Mutations in a minibinder against an ABM domain-containing protein

The target was an ABM domain-containing protein from Actinomycetota.

Target sequence: MVITAIFEAKPGKADQLRKELENGARQSWQEAGVLSYAVHELSDKPGVFMNIEVYRDEDAFKSHLDSPHVKAFLGMLDDLLANPLTVYQARALFAGENPKSSI

Starting binder: SLNLNPEERKLEKEIYGKLKAAIGLAKSKKSFILVVFLVVLWAVASEQGKRLMLALIEDPEFEEKIKKVIKENGFDPDEYWDIVVKLVNKHANQ

Predicted structure:
């Protein structure tokens, strides 16, 4: 399961959001069901971030959302985000057919 | 009311519990949308969860239960139930 999440910081909150996204990534890397967890900042929009996340399956994603560290992070977002969080759920196509077909 | 088999009833109880806990954390309309959206993402991650969520938003008993939770947490039950319905419809049809 592939997740793309977009976080837009409130004015003056970009550094704090970046730090909290790093904290979230470091803890997500410890989850066995998280196959990839990559944080990006948009090149043309400083303070706007994009996560590309790959979970083993739907149950792994559910377990990630249930984790204490994710719940804690989500509790901060009202104070940090300018706009509601954007999330896309996707199915990987052609995964494993080539080393470059995987994220 | 819905006639749920035991597996569906267990999932309905999980969804209710997560919505209740999430709504209890909301401080504003913006945070309400965020926390409810994440419960919806959790539920619709599976096909069974998609079908159940779409059925639950049409069930008067479930609507009444969630409206009670919304009201107890200081939000307008009709306006905020509409937010829940919109989030489910948007994301269960992905």
């Amino acid at each position: 399961m592939v997740i793309t999440a977009i976080f837009e910081a409130k004015p003056g909150k970009a550094d704090q959001l970046r730090k909290e996204l790093e904290n979230g990534a470091r803890q997500s890397w410890q989850e066995a069901g998280v196959l990839s967890y990559a944080v990006h900042e948009l090149s043309d929009k400083p303070g706007v971030f994009m996560n590309i996340e790959v979970y083993r399956d739907e149950d792994a994603f559910k377990s990630h959302l249930d984790s204490p560290h994710v719940k804690a992070f989500l509790g901060m977002l009202d104070d940090l985000l300018a706009n509601p969080l954007t999330v896309y759920q996707a199915r990987a196509l052609f995964a494993g057919e080539n080393p470059k077909s995987s994220i | 009311s819905l006639n749920l088999n035991p597996e569906e009833r267990k999932l309905e109880k999980e969804i209710y519990g997560k919505l209740k806990a999430a709504i209890g954390l909301a401080k504003s309309k913006k945070s309400f949308i965020l926390v409810v959206f994440l419960v919806v993402l959790w539920a619709v991650a599976s096909e069974q969860g998609k079908r159940l969520m779409l059925a639950l938003i049409e069930d008067p008993e479930f609507e009444e239960k969630i409206k009670k939770v919304i009201k107890e947490n200081g939000f307008d039950p009709d306006e905020y139930w509409d937010i829940v319905v919109k989030l489910v419809n948007k994301h269960a049809n992905q």

All structures and outcomes here were computed, and none was measured by experiment.

The first step put aspartate in place of the binder's Ser46, a loop residue that grazed the target's Glu58 and Lys62. Introducing it was predicted to raise binding, and this variant became the current lead. Asp46 rested against Glu58 and formed a salt bridge with Lys62, which probably outweighed repulsion from the target's nearby Asp59.

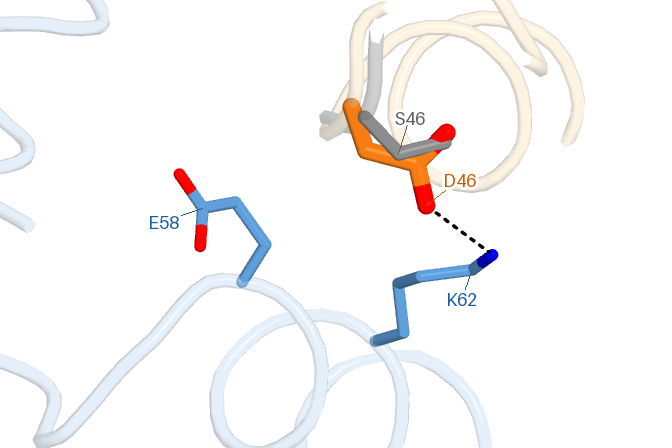
Aspartate (orange) in place of Ser46 (gray), with target residues Glu58 and Lys62 (blue). In every panel, a dashed line is a polar contact in that particular model; the discussion ignores those that don't recur across predictions.

Next came tyrosines in place of Val35 and Leu38 in the binder's second helix. Val35 had no stable contact, while Leu38 touched the target's Leu74. The variant was modelled to associate far more readily than the current lead, and both mutations were kept. Both rings met Leu74, and Tyr38 also reached target Leu65, Val70 and Leu85. Fuller coverage of this hydrophobic patch may explain the gain, though neither tyrosine was isolated.

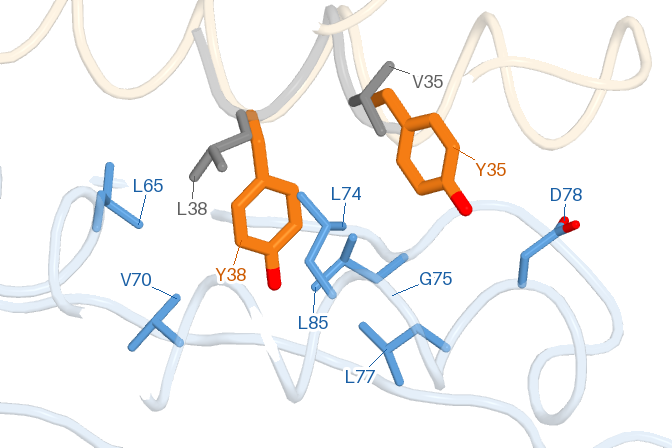
Tyrosines in place of Val35 and Leu38, with target Leu65, Val70, Leu74 and Leu85.

Alanine in place of Tyr38 was then paired with tyrosine in place of Trp42, which lay against target Lys62 and Leu65 and hydrogen-bonded to Asp66. Computationally, this binder bound unfavorably compared with the current lead. Ala38 scarcely reached the hydrophobic patch, and Tyr42 touched Lys62 and Asp66 but lacked the hydrogen bond and the Leu65 contact. Either mutation could have been responsible.

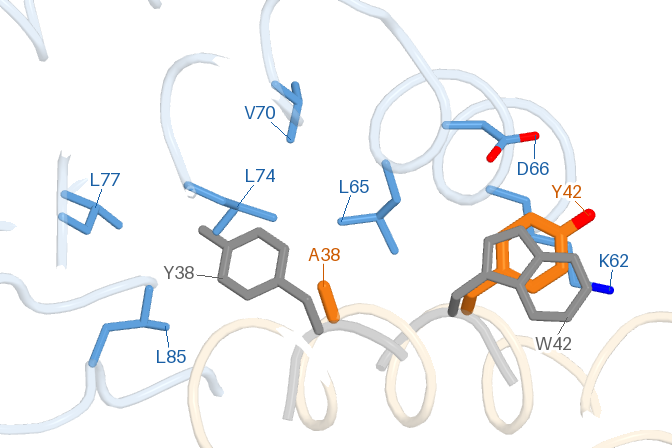
Alanine in place of Tyr38 and tyrosine in place of Trp42, with target Lys62, Leu65, Asp66 and Leu74.

The following step put asparagine in place of Leu34, which sat against target Leu74, Leu77 and Asp78. With this mutation, affinity was expected to decrease, so the lead stood. Asn34 only brushed target Leu77, Pro84 and Leu85, suggesting that hydrophobic packing had been lost with little in return.

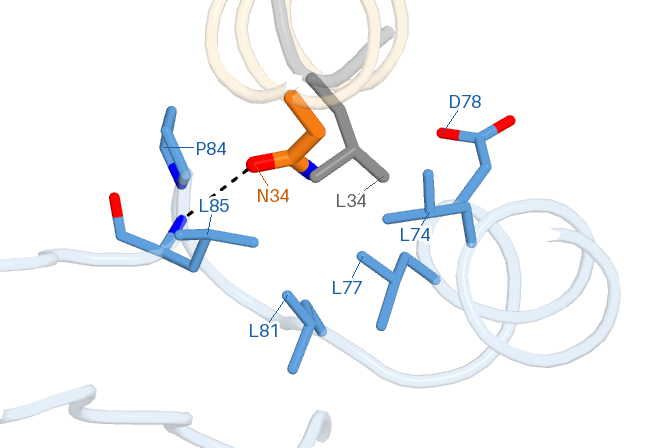
Asparagine in place of Leu34, with target Leu74, Leu77, Pro84 and Leu85.

Asparagine in place of Leu34 then came with glutamine in place of Phe37, whose ring lay on target Leu85 and Val87. Introducing the pair was predicted to raise binding, and both were carried forward. Each new residue hydrogen-bonded to the Leu85 backbone, while target Asp78 gained a hydrogen bond from binder Ser28 and a salt bridge from binder Lys30. Glutamine thus made the difference when Asn34 was present, perhaps because the amides together suited the exposed backbone beside the target's strand.

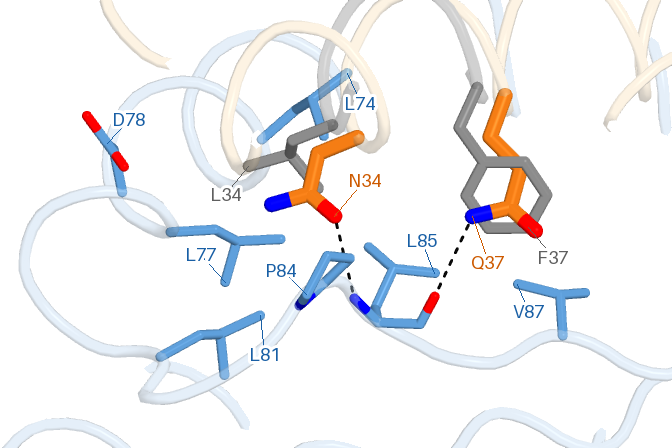
Asparagine in place of Leu34 and glutamine in place of Phe37, with target Pro84, Leu85 and Val87.

Another step combined leucines in place of Asn34 and Tyr38, partners of target Leu85, with valine in place of Leu41, which nestled against target Phe61, Val87 and Gln89. This variant was modelled to associate far less readily than the current lead. Leu34 lost the backbone hydrogen bond, Leu38 reached only target Leu74, and the shorter Val41 kept its neighbours. Several losses may have added up.

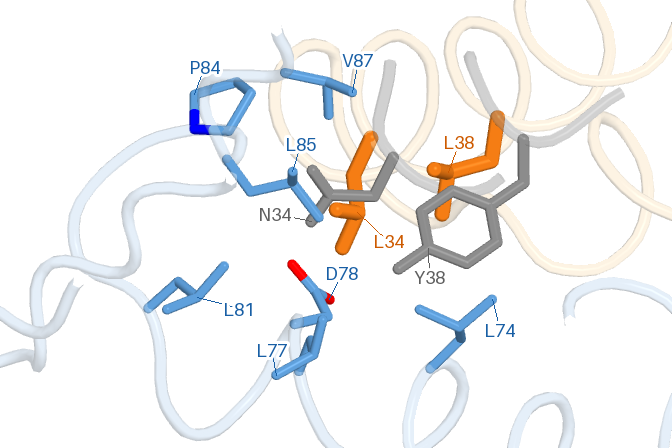
Leucines in place of Asn34 and Tyr38, with target Leu74, Leu77, Asp78 and Leu85.

Alanine in place of Leu41 changed only the side chain facing target Phe61, Val87 and Gln89. Computationally, this binder bound very unfavorably compared with the current lead. Ala41 still touched Phe61, and its backbone hydrogen-bonded to Gln89, but packing against Val87 and Gln89 disappeared. A methyl group was probably too small to fill the site.

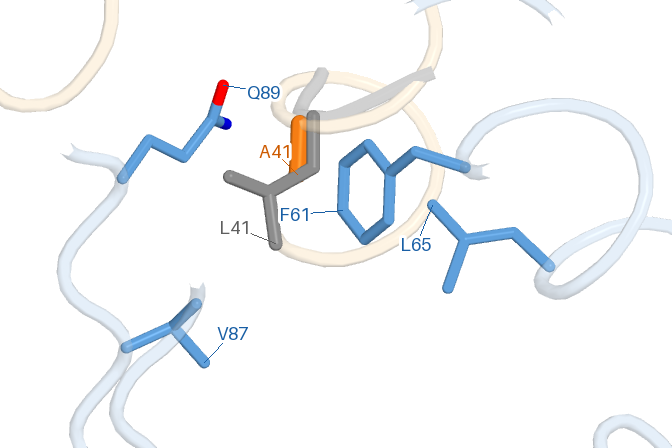
Alanine in place of Leu41, with target Phe61, Leu65, Val87 and Gln89.

Then came glutamine in place of Asn34, leucine in place of Ala45 and phenylalanine in place of Gln94. Ala45 touched target Lys62, while Asn34 and Gln94 hydrogen-bonded to the target backbone at Leu85 and Gln89, respectively. With these mutations, affinity was expected to fall steeply. The binder could not be placed reliably on the target, so no contacts were available to explain why.

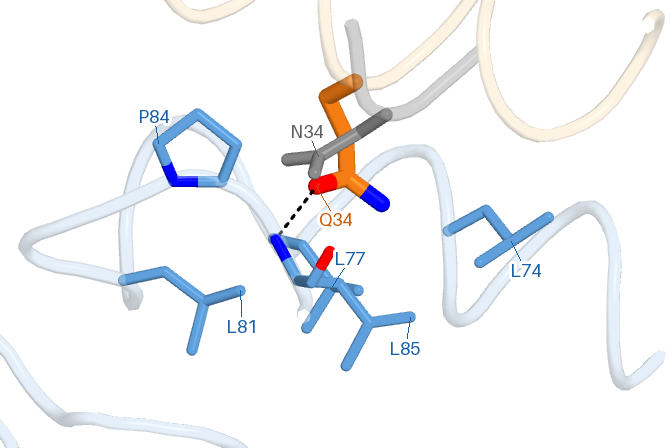
Glutamine in place of Asn34, with target Leu77, Pro84 and Leu85.

The next variant carried arginine in place of Lys27, glutamate in place of Ile33 and isoleucine in place of Leu41. Lys27 grazed target Asp78, Ile33 touched target Pro84, and Leu41 filled the site by Phe61. Introducing these mutations was predicted to lower binding greatly. Arg27 had no lasting contact, and Glu33 and Ile41 kept their partners, but binder Lys30, Asn34 and His91 each lost some packing. A charge beside proline or isoleucine's different branching might have disturbed the fit.

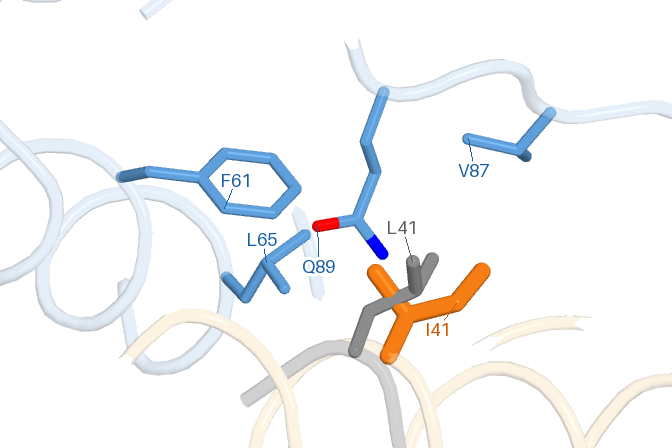
Isoleucine in place of Leu41, with target Phe61, Val87 and Gln89.

Asparagine in place of Val44 accompanied leucine in place of Gln94. Val44 skimmed target Gln89, whose backbone Gln94 bonded to. The variant was modelled to associate less readily than the current lead. Asn44 stayed peripheral, Leu94 found no stable partner, and binder Leu41 lost its contact with Gln89. A looser hold on that strand was a plausible cause.

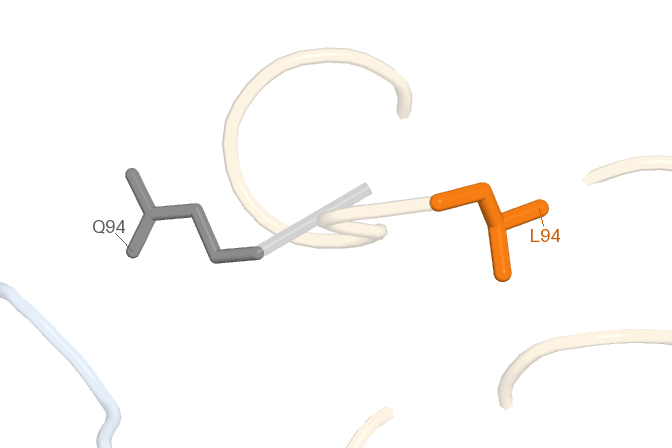
Leucine in place of Gln94, with the earlier binder overlaid on the new pose and no target residue near enough to draw.

Leucine in place of Gln94 appeared again, now with lysine in place of Ser31, which touched target Asp78. Computationally, this binder compared very unfavorably with the current lead. Lys31 met Asp78 without forming a salt bridge, Leu94 again lacked the hydrogen bond, and binder Lys30 lost its packing against target Leu81, Asn83 and Pro84. The added lysine may have displaced its neighbour, though its share of the loss was unresolved.

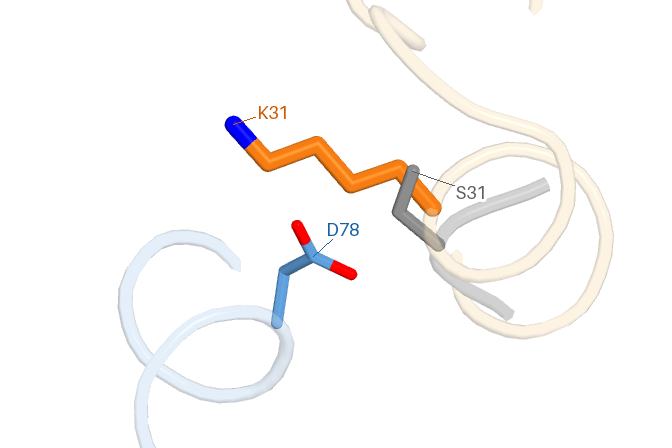
Lysine in place of Ser31, with target Asp78.

A further step put asparagine in place of Glu64, which had no stable target contact, and tyrosine in place of His91, which touched target Val87 and hydrogen-bonded through its backbone to target Gln89. Affinity was expected to stay about the same, and the lead was unchanged. Asn64 remained out of contact, while Tyr91 lost the hydrogen bond but still covered Val87, suggesting that another ring could serve there.

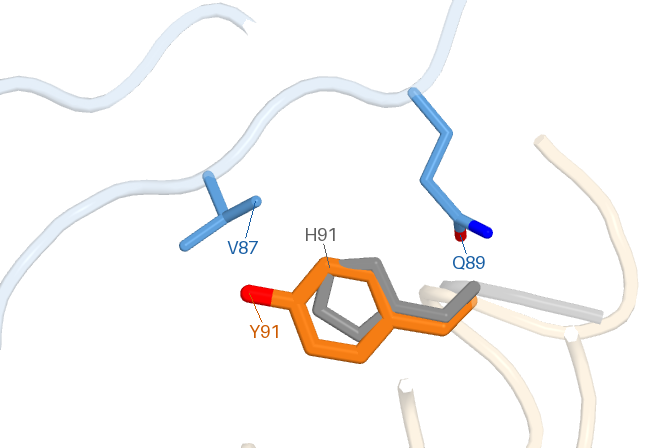
Tyrosine in place of His91, with target Val87 and Gln89.

Next were alanine in place of Gly17, glutamate in place of Ala21 and alanine in place of Tyr38. Gly17 and Ala21, in the first helix, had no regular target partners, whereas Tyr38 covered the hydrophobic patch. Introducing all three was predicted to raise binding, and this became the current lead. Ala17 made no stable contact, Glu21 grazed target Lys71, and Ala38 only brushed target Leu65 and Leu74. These contacts did not explain the gain. Alanine's preference for helices or glutamate's attraction to Lys71 may have helped, and Tyr38 was apparently dispensable in this setting.

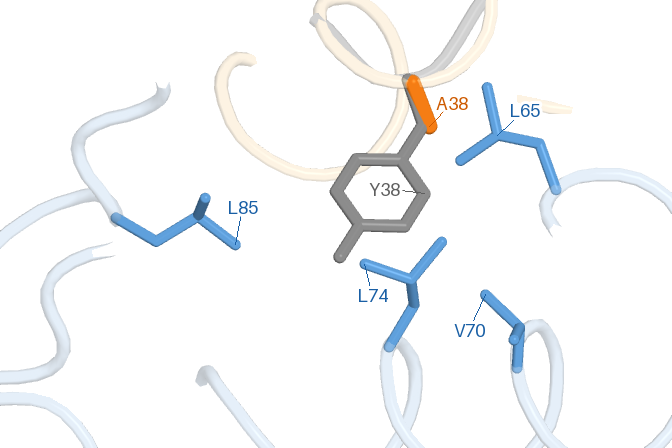
Alanine in place of Tyr38, with target Leu65, Val70, Leu74 and Leu85.

Histidines in place of Lys18 and Ala45 then joined alanine in place of Lys30. Lys18 formed a salt bridge with target Asp66, and Ala45 touched target Lys62. Lys30, though near the target's Lys10, paired with its Asp78, hydrogen-bonded to the backbone of Asp78 and Leu81, and lay along Asn83 and Pro84. The variant was modelled to associate far less readily than the current lead. No trustworthy bound arrangement emerged, so lost salt bridges and crowding at position 45 remained only possible causes.

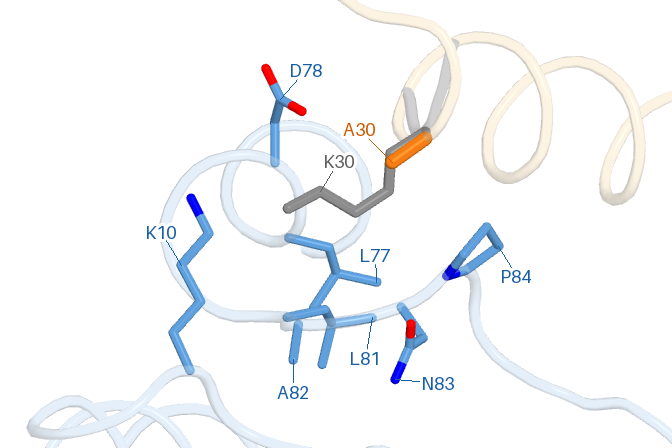
Alanine in place of Lys30, with target Lys10, Asp78, Leu81, Asn83 and Pro84.

Phenylalanine in place of His91 changed the residue contacting target Val87 and Gln89. Computationally, this binder bound comparably to the current lead, which was retained. Like tyrosine, Phe91 kept the Val87 contact without the hydrogen bond to Gln89, so that bond probably contributed little.

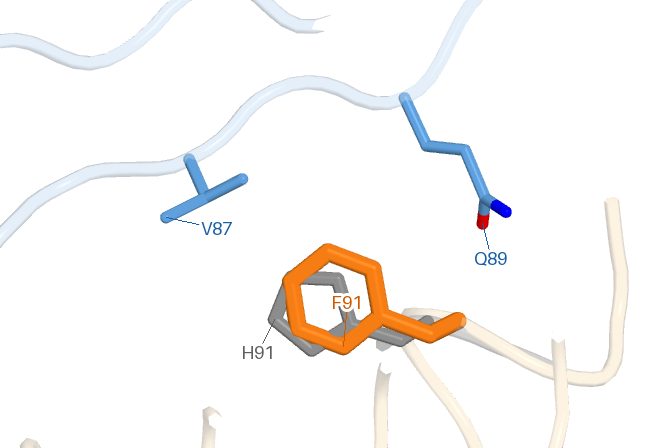
Phenylalanine in place of His91, with target Val87 and Gln89.

Alanine in place of Ser31, beside target Asp78, came with leucine in place of Asn34, which bonded to the target's Leu85 backbone. With these mutations, affinity was expected to decrease. Ala31 still touched Asp78, and Leu34 traded the hydrogen bond for packing against target Leu77, Asp78 and Pro84. That trade may have been a poor one with Gln37 present, although Ala31 could also have contributed.

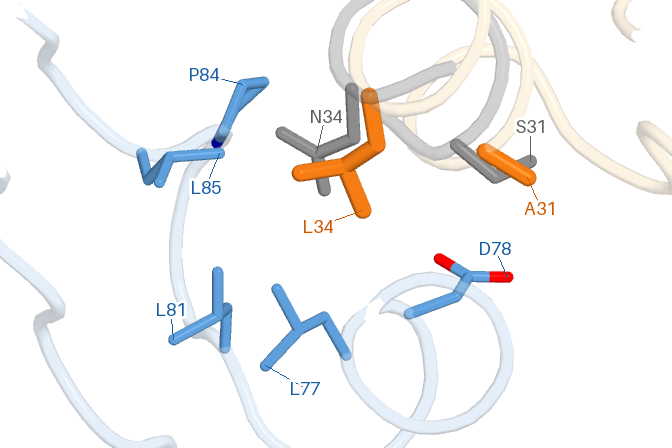
Alanine in place of Ser31 and leucine in place of Asn34, with target Leu77, Asp78, Pro84 and Leu85.

The best design overall carried Ala17, Glu21, Asn34, Tyr35, Gln37, Ala38 and Asp46. It was predicted to bind far better than the starting binder, with a confidently modelled interface.

Final binder: SLNLNPEERKLEKEIYAKLKEAIGLAKSKKSFINYVQAVVLWAVADEQGKRLMLALIEDPEFEEKIKKVIKENGFDPDEYWDIVVKLVNKHANQ

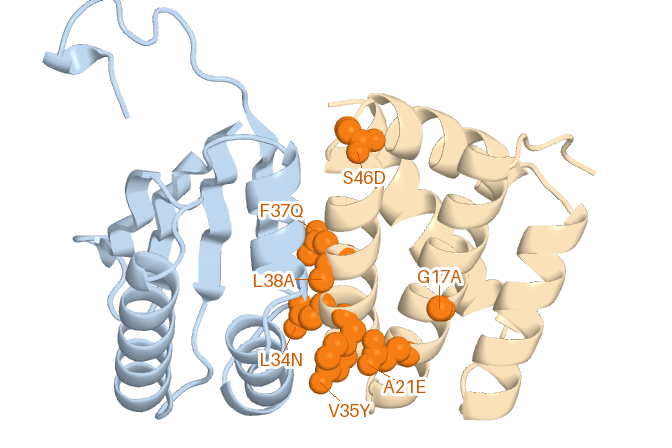
The whole final complex, with the target pale blue, the binder pale orange and side chains that differ from the start as orange spheres.

The predictions favored a binder whose second helix carried most of the interface. Hydrophobic contact came from leucine at 41 against target Phe61 and Val87, tryptophan at 42 against Leu65, and tyrosine at 35 against Leu74. Asparagine at 34 and glutamine at 37 were favored together, bonding to the target's Leu85 backbone. Around them, binder Lys18, Lys30 and Asp46 complemented the charges of target Asp66, Asp78 and Lys62, and binder Gln94 held the backbone of Gln89. Position 91 accepted each aromatic ring tried, and position 38 did not always need bulk.

The clearest things to avoid were shrinking Leu41 to alanine and placing asparagine at 34 while Phe37 remained. The predictions also disfavored valine or isoleucine at 41, large residues at 31 or 45, leucine at 94 and removal of Lys18 and Lys30, although those changes were seen only alongside other mutations.